The target was the bacterial enamine deaminase RidA.

Target sequence: MIRRVTSPHVPEPPPERWSNCLVSDGIAYVSGMTARGTDPAQLAKMDEYEQAKLIFNKIKGMVEAAGGAMADVVKVTIYVTNIKNNTKVWKARAEFFTGDFPASTLVEVSALAAPEILVEIEAIAHIGKGKR

Starting binder sequence: GLLKEDLKTDDEDFDVSATRSDDGKITSVTVTATLKATGETAKVLQMNFNVFDPGDERWLTVSFQLEYTDADGNDTKKNVSAWKKLPR

Backbone model:
């Protein structure tokens, strides 16, 4: 049975739009998260490190709500609007993982949902399978 | 002022309401969750809200964590989401 998971750390869309997280057969699929929800004026001042750090906190909150931990994350896919700043995202990522980091894709895209949004990250976690 | 709103939820155990600012941007929201079986108010530990406005519809959504005692007497936490379509 597919289970929808919500977290107090991640704003929800209205019904019949998308799910922020679904769990099927112990695997959590976490929608792309952005730094949206931050005051727009403050968001416009945040660089890729600051946005990615907030995003990884949202992913952490969602994976924990699914019954897991960040060690259970096996894959991240990272979308940026400026590839030259990828190391800022790597810096944030290093604050959330230890040991074998998840498999990773990082690509540049022409735009995300708003011009002040510089980073979007989606994740897949195998709940309970990471080292504690 | 403050407005009280009954919210819809997919949670089967709780009734959910919010008290929110009566300003155009909705800058504050608090939630109350009441266990249907007992009428007791659950403790809200963490909460986030969003005003979703893509131009054709406007929605208040809330996500929060509750702490309560379930029917078996166990202290339990769960995450709940709730929503209401707002007037334009």
């Amino acid at each position: 049975m597919i289970r929808r998971v919500t977290s107090p750390h991640v704003p929800e869309p209205p019904p019949e739009r998308w799910s922020n997280c679904l769990v099927s057969d112990g695997i959590a699929y976490v929608s792309g998260m952005t730094a949206r929800g931050t005051d727009p004026a403050q968001l416009a001042k945040m660089d890729e490190y600051e946005q990615a750090k907030l995003i990884f906190n949202k992913i952490k909150g969602m994976v924990e709500a699914a019954g897991g931990a960040m060690a259970d994350v096996v894959k991240v896919t990272i979308y940026v609007t400026n590839i030259k700043n990828n190391t800022k995202v790597w810096k944030a990522r290093a604050e959330f993982f230890t040991g074998d980091f998840p498999a990773s894709t990082l690509v540049e895209v022409s735009a995300l949902a708003a011009p002040e949004i510089l980073v979007e990250i989606e994740a897949i976690a195998h709940i309970g399978k990471g080292k504690r | 002022g403050l407005l009280k709103e009954d919210l819809k939820t997919d949670d089967e155990d709780f009734d959910v309401s919010a008290t929110r600012s009566d300003d155009g941007k909705i800058t504050s929201v608090t939630v109350t969750a009441t266990l249907k079986a007992t009428g007791e108010t659950a403790k809200v530990l963490q909460m986030n809200f969003n005003v979703f406005d893509p131009g054709d519809e406007r929605w208040l959504t809330v996500s929060f964590q509750l702490e309560y005692t379930d029917a078996d007497g166990n202290d339990t936490k769960k995450n709940v989401s709730a929503w209401k379509k707002l007037p334009r």

All structures and effects described here were predicted by computation, and none was measured experimentally.

With tryptophan in place of the binder's Thr61, the complex was predicted to be far less stable. In the starting design, this strand threonine hydrogen-bonded to the backbone of target Glu12 and lay against Glu12 and Pro14. The mutant could not be placed reliably, perhaps because the indole was too bulky for the site and lacked the hydroxyl. The starting design remained the current lead.

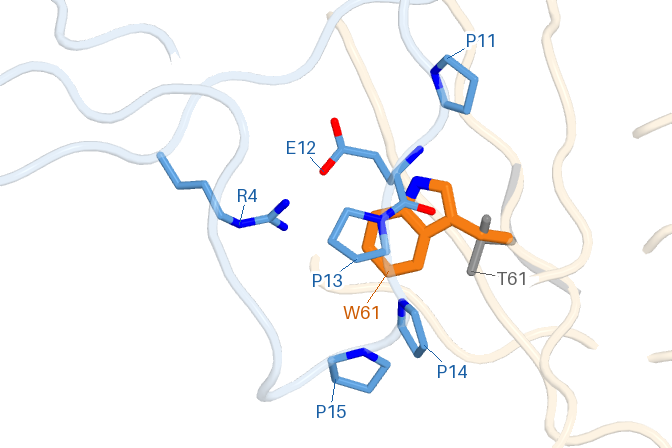
Tryptophan in place of binder Thr61, overlaid on the earlier pose near target Glu12 and Pro14, with the old side chain gray, the new one orange and target residues blue. Here and below, any dashes link polar atoms that lie close in one sampled model; the text goes by what most predictions agree on, which may be fewer bonds.

Given tyrosine in place of Gln46 and methionine in place of Asn79, the binder was expected to bind much worse. Gln46 had rested on target Pro8 and hydrogen-bonded to His9, while Asn79 bonded to the target backbone at Thr6. No dependable binding mode emerged. Both mutations removed an amide, but their effects could not be separated.

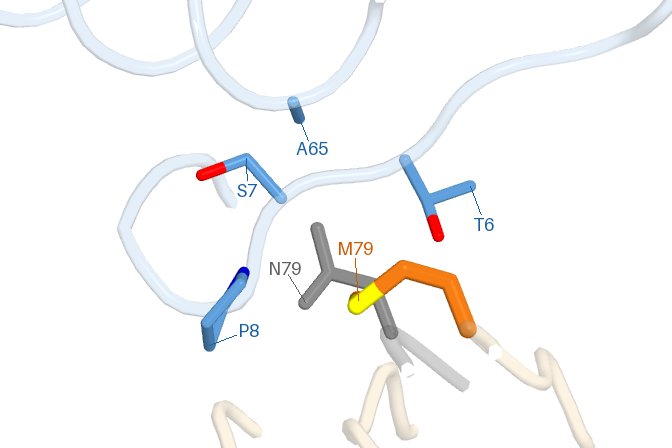
Methionine in place of binder Asn79, near target Thr6 and Ser7.

The predicted affinity conferred by glutamine in place of Asp10 trailed far behind that of the current lead. This loop aspartate had formed a salt bridge with target Arg4, which a neutral amide cannot reproduce. The mutant's position on the target became uncertain, suggesting that the charge pair helped anchor the complex.

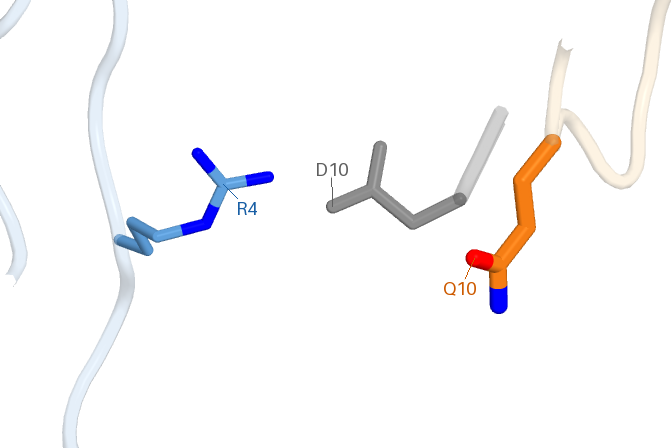
Glutamine in place of binder Asp10, overlaid on the earlier pose beside target Arg4.

When the binder acquired tyrosines in place of Gln46 and Asn48, the modelled complex was much less stable. The original residues, adjacent on one face of a strand, had met target Pro8, His9 and Pro11. Aromatic rings often stack well on proline, yet no convincing arrangement was found, possibly because the pair crowded the target loop.

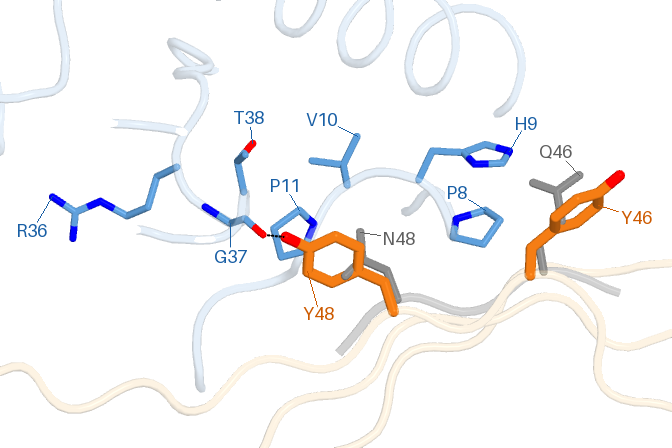
Tyrosines in place of binder Gln46 and Asn48, near target Pro8, His9 and Pro11.

A binder given isoleucine in place of Phe52 and lysine in place of Ser81 was predicted to bind far more weakly. Phe52 had lain against target Pro14 and Trp18, and Ser81 had hydrogen-bonded to target Arg4. The mutant's placement was unresolved. Losing the ring or bringing a positive charge close to the arginine could each have been responsible.

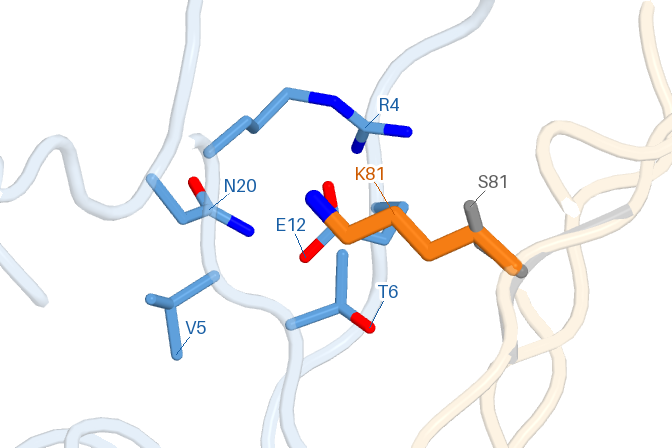
Lysine in place of binder Ser81, overlaid on the earlier pose near target Arg4 and Glu12.

The computed affinity with leucine in place of Phe52 and arginine in place of Thr61 fell well below that of the current lead. Both original side chains had touched target Pro14, and the mutant lacked a trustworthy binding mode. Although arginine might have paired with target Glu12, it was probably a poor substitute for a short residue bonding to the backbone. The missing aromatic ring may also have mattered.

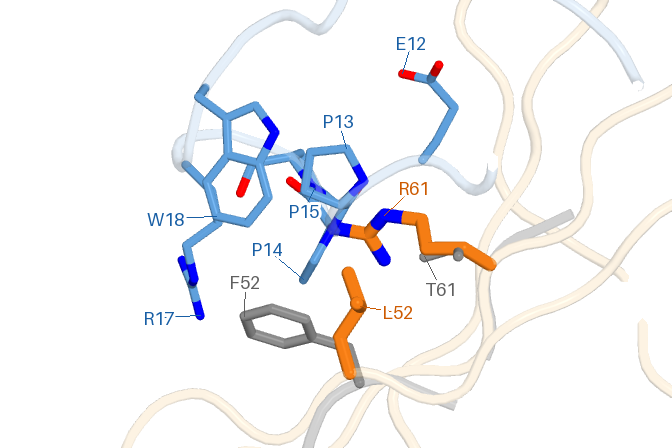
Leucine and arginine in place of binder Phe52 and Thr61, overlaid on the earlier pose near target Glu12, Pro14 and Trp18.

With tryptophan in place of Phe52 alone, the complex was predicted to be about as stable as before. The indole covered target Pro14 and Trp18 just as the phenyl ring had, so the site apparently accepted a larger aromatic without benefiting from it. The current lead kept its phenylalanine.

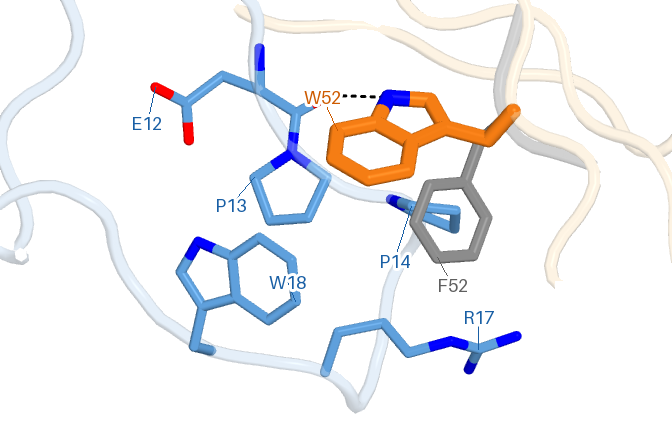
Tryptophan in place of binder Phe52, near target Pro14 and Trp18.

Given serine in place of Asn48, the binder was expected to bind better. Asparagine had only rested against target Pro11. Serine kept that contact and added hydrogen bonding to the backbone of Pro8, including a direct link between the main chains. Elsewhere, binder Ser63 gained a bond to the backbone of target Glu12, and binder Ser81 came against the same glutamate. The smaller side chain probably let the loop settle closer to the sheet. This mutant became the current lead.

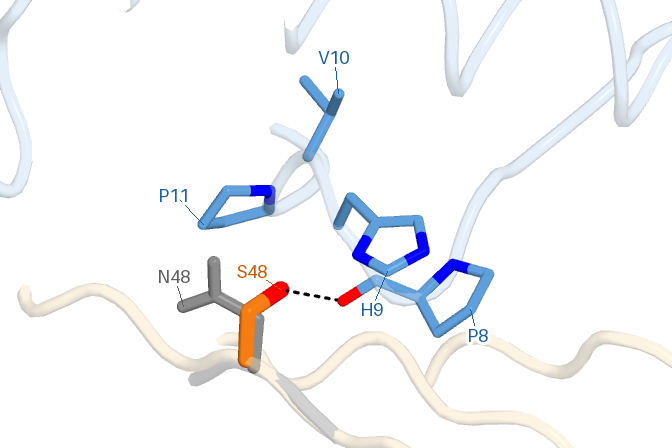
Serine in place of binder Asn48, beside target Pro8, Val10 and Pro11.

The affinity predicted for isoleucine in place of Trp59 and valine in place of Asn79 lagged far behind that of the current lead. Trp59 had offered a broad face to target Pro14 and Pro15, and Asn79 had touched Thr6 and bonded to its backbone. No reliable placement was obtained. Branched aliphatic residues could supply neither the flat surface nor the hydrogen bond, and either loss might have sufficed.

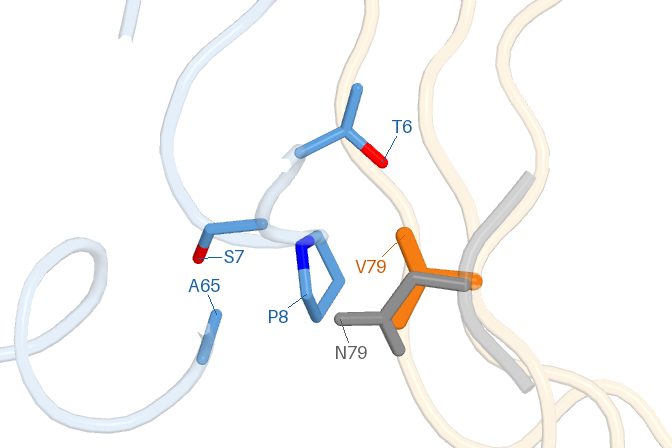
Valine in place of binder Asn79, overlaid on the earlier pose near target Thr6 and Ser7.

When the binder acquired leucine in place of Phe52 and tyrosine in place of Phe64, the computed stability of the complex dropped sharply. Leucine touched target Pro13 and Pro14 but lost the contact with Trp18, whereas residue 64 only grazed target Pro8 in either form. The lost aromatic pairing was the more obvious explanation, although an effect of the tyrosine could not be excluded.

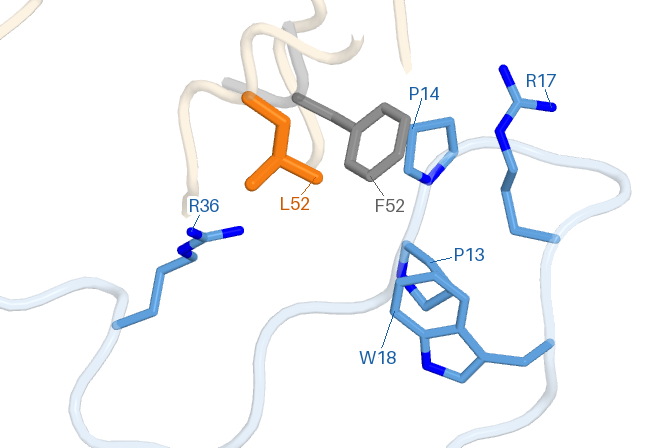
Leucine in place of binder Phe52, near target Pro13, Pro14 and Trp18.

A binder given isoleucine in place of Glu5 and tryptophan in place of Phe52 was predicted to bind more tightly. Strand residue 5 made no persistent contact with the target before or after. Trp52 retained target Pro14 and Trp18, extended over Glu12 and Pro13, and hydrogen-bonded to the Glu12 backbone, while binder Thr61 gained contact with Glu12. Since this tryptophan had earlier been neutral, the gain may have depended on Ser48, on Ile5 or on both. Both mutations entered the current lead.

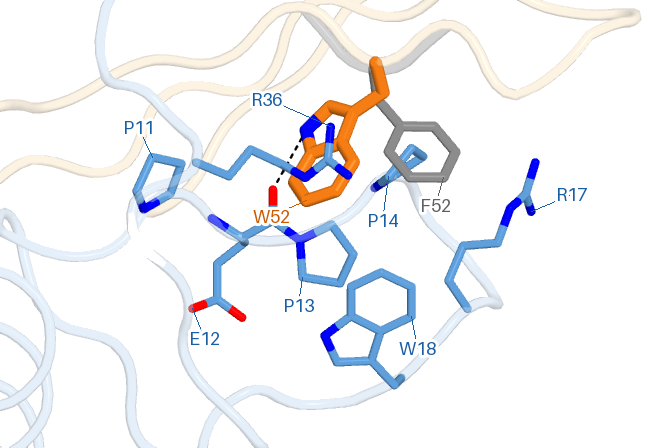
Tryptophan in place of binder Phe52, near target Glu12, Pro13, Pro14 and Trp18.

The modelled affinity conferred by tryptophan in place of Phe49 and methionine in place of Asn50 exceeded that of the current lead. Residue 49 still only brushed target Pro11, and residue 50 still lay against Pro11 and Arg36, so the contacts did not explain the gain. Methionine may have better suited the proline ring and the aliphatic stem of the arginine, but it was not tested alone. Both mutations were carried forward.

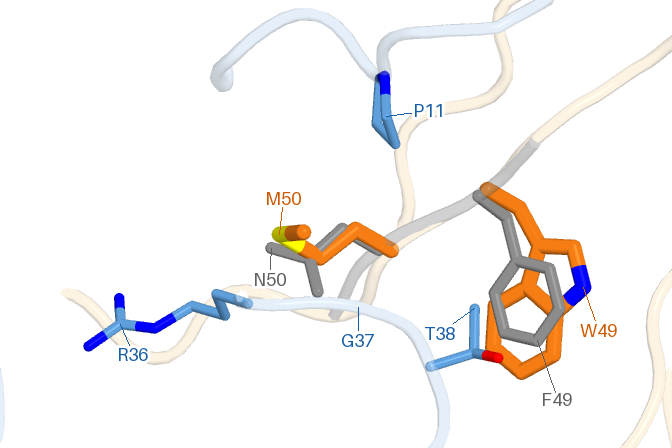
Tryptophan and methionine in place of binder Phe49 and Asn50, near target Pro11 and Arg36.

With asparagine in place of Gln46 and lysine in place of Ser48, the complex was predicted to be far less stable. In the current lead, Gln46 touched target Pro8, and Ser48 bonded to the backbone of Pro8 and Val10. The mutant could not be positioned with any certainty. A long lysine plausibly obstructed this close approach, though shortening residue 46 may have contributed.

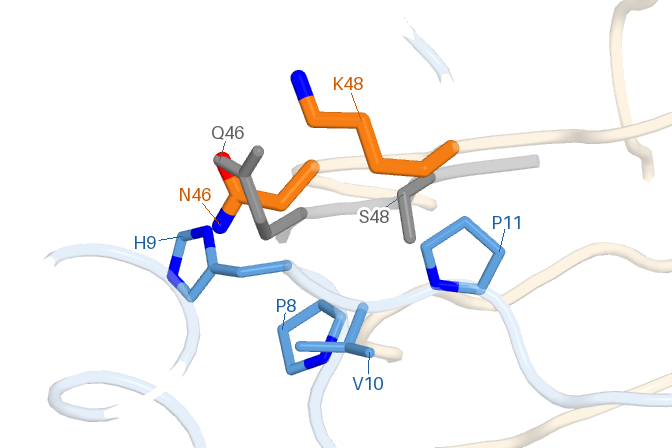
Asparagine and lysine in place of binder Gln46 and Ser48, near target Pro8 and Val10.

Given serine in place of Gln46 and glutamate in place of Met50, the binder was expected to bind much more weakly. Ser46 still touched target Pro8, and Glu50 kept Pro11 and Arg36 while adding a salt bridge to the arginine. The contacts therefore did not account for the decline. Stripping water from a carboxylate beside proline may have cost more than the bridge returned, or serine may have covered Pro8 less fully.

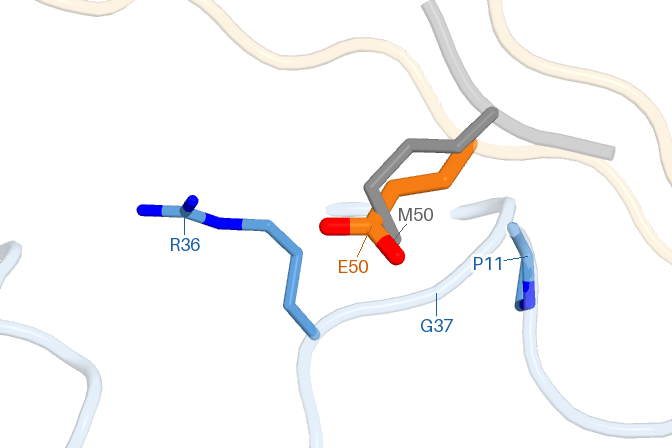
Glutamate in place of binder Met50, near target Pro11 and Arg36.

The computed affinity with threonine in place of Asn79 was far below that of the current lead. Threonine lay against target Thr6 and Ser7 but lost the hydrogen bond to the Thr6 backbone. This single mutation suggested that the amide's reach and geometry mattered more than simple contact, in keeping with the mutants that carried methionine or valine here.

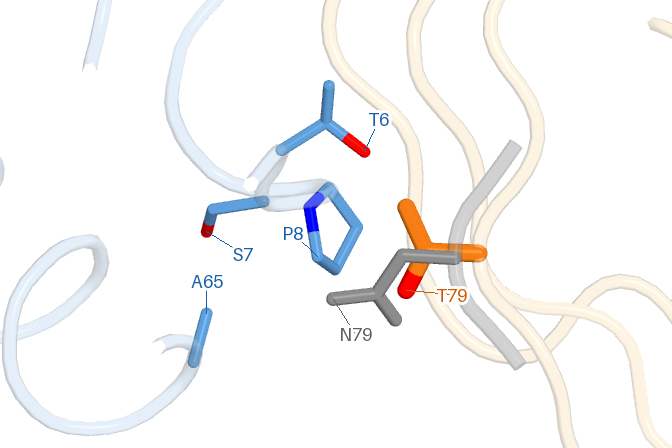
Threonine in place of binder Asn79, near target Thr6 and Ser7.

When the binder acquired glycine in place of Asp10 and glutamine in place of Ser48, the modelled complex was greatly destabilized. Glycine gave up the salt bridge to target Arg4. Glutamine leaned on target His9, losing both the Pro11 contact and the bonds to the Pro8 and Val10 backbone. Either loss could have been decisive.

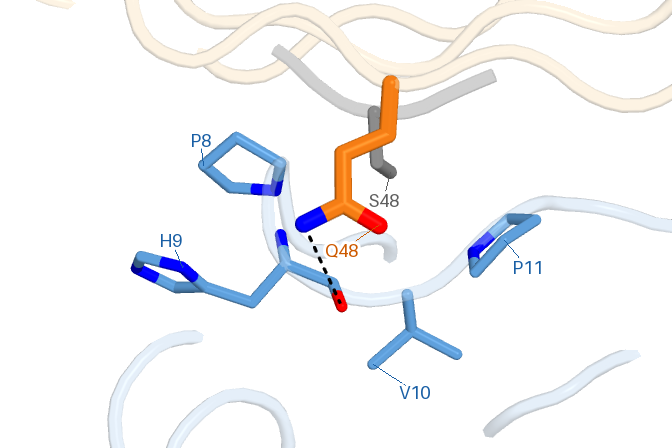
Glutamine in place of binder Ser48, near target Pro8, His9 and Pro11.

A binder given lysine in place of Gln65 was predicted to bind worse, though the loss was not a large one. Both side chains rested on target Pro8 from the binder's sheet, so the contacts offered no clear cause. The added charge may have been unfavorable beside a nonpolar ring.

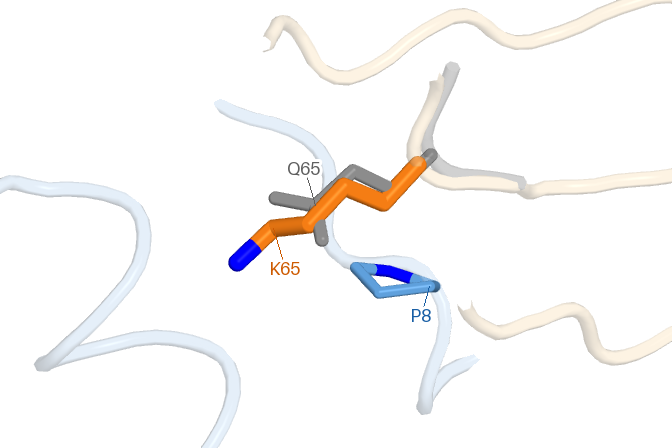
Lysine in place of binder Gln65, beside target Pro8.

The best design overall carried Ile5, Ser48, Trp49, Met50 and Trp52. It was predicted to bind far better than the starting design, and its interface was modelled with confidence.

Final binder sequence: GLLKIDLKTDDEDFDVSATRSDDGKITSVTVTATLKATGETAKVLQMSWMVWDPGDERWLTVSFQLEYTDADGNDTKKNVSAWKKLPR

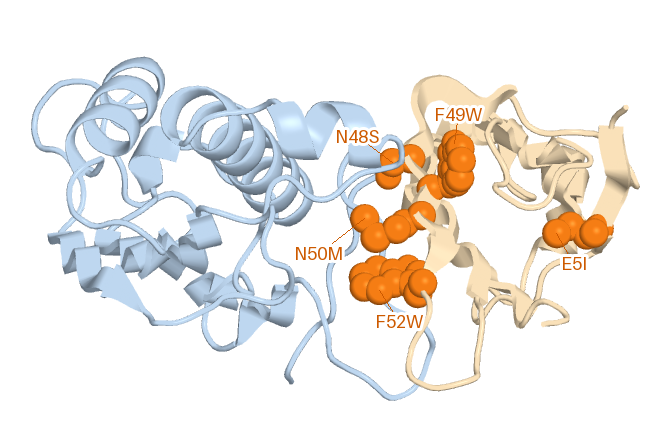
The final complex, with the target pale blue, the binder pale orange and side chains that differ from the start shown as orange spheres.

Overall, the predictions favored a binder sheet lying close against the target's proline-rich loop, from Thr6 to Trp18. Compact polar side chains bonded to the loop's backbone: binder Ser48 to Pro8 and Val10, Thr61 to Glu12, Ser63 to Val10 and Glu12, and Asn79 to Thr6. Aromatic residues suited the far end, where binder Trp52, Trp59 and Trp83 together covered target Pro13 to Pro15 and Trp18. Neutral side chains met the earlier prolines, with binder Gln46 and Gln65 at Pro8 and Met50 at Pro11. Binder Asp10 and Glu57 paired with target Arg4 and Arg17, although Glu57, Ser63 and Trp83 were never varied.

Single mutations argued against neutralizing binder Asp10, enlarging Thr61, replacing the amide of Asn79 or placing a positive charge at position 65. Less directly, paired mutations disfavored replacing Gln46, long side chains at 48, aliphatic residues at 52 or 59, glutamate at 50 and lysine at 81.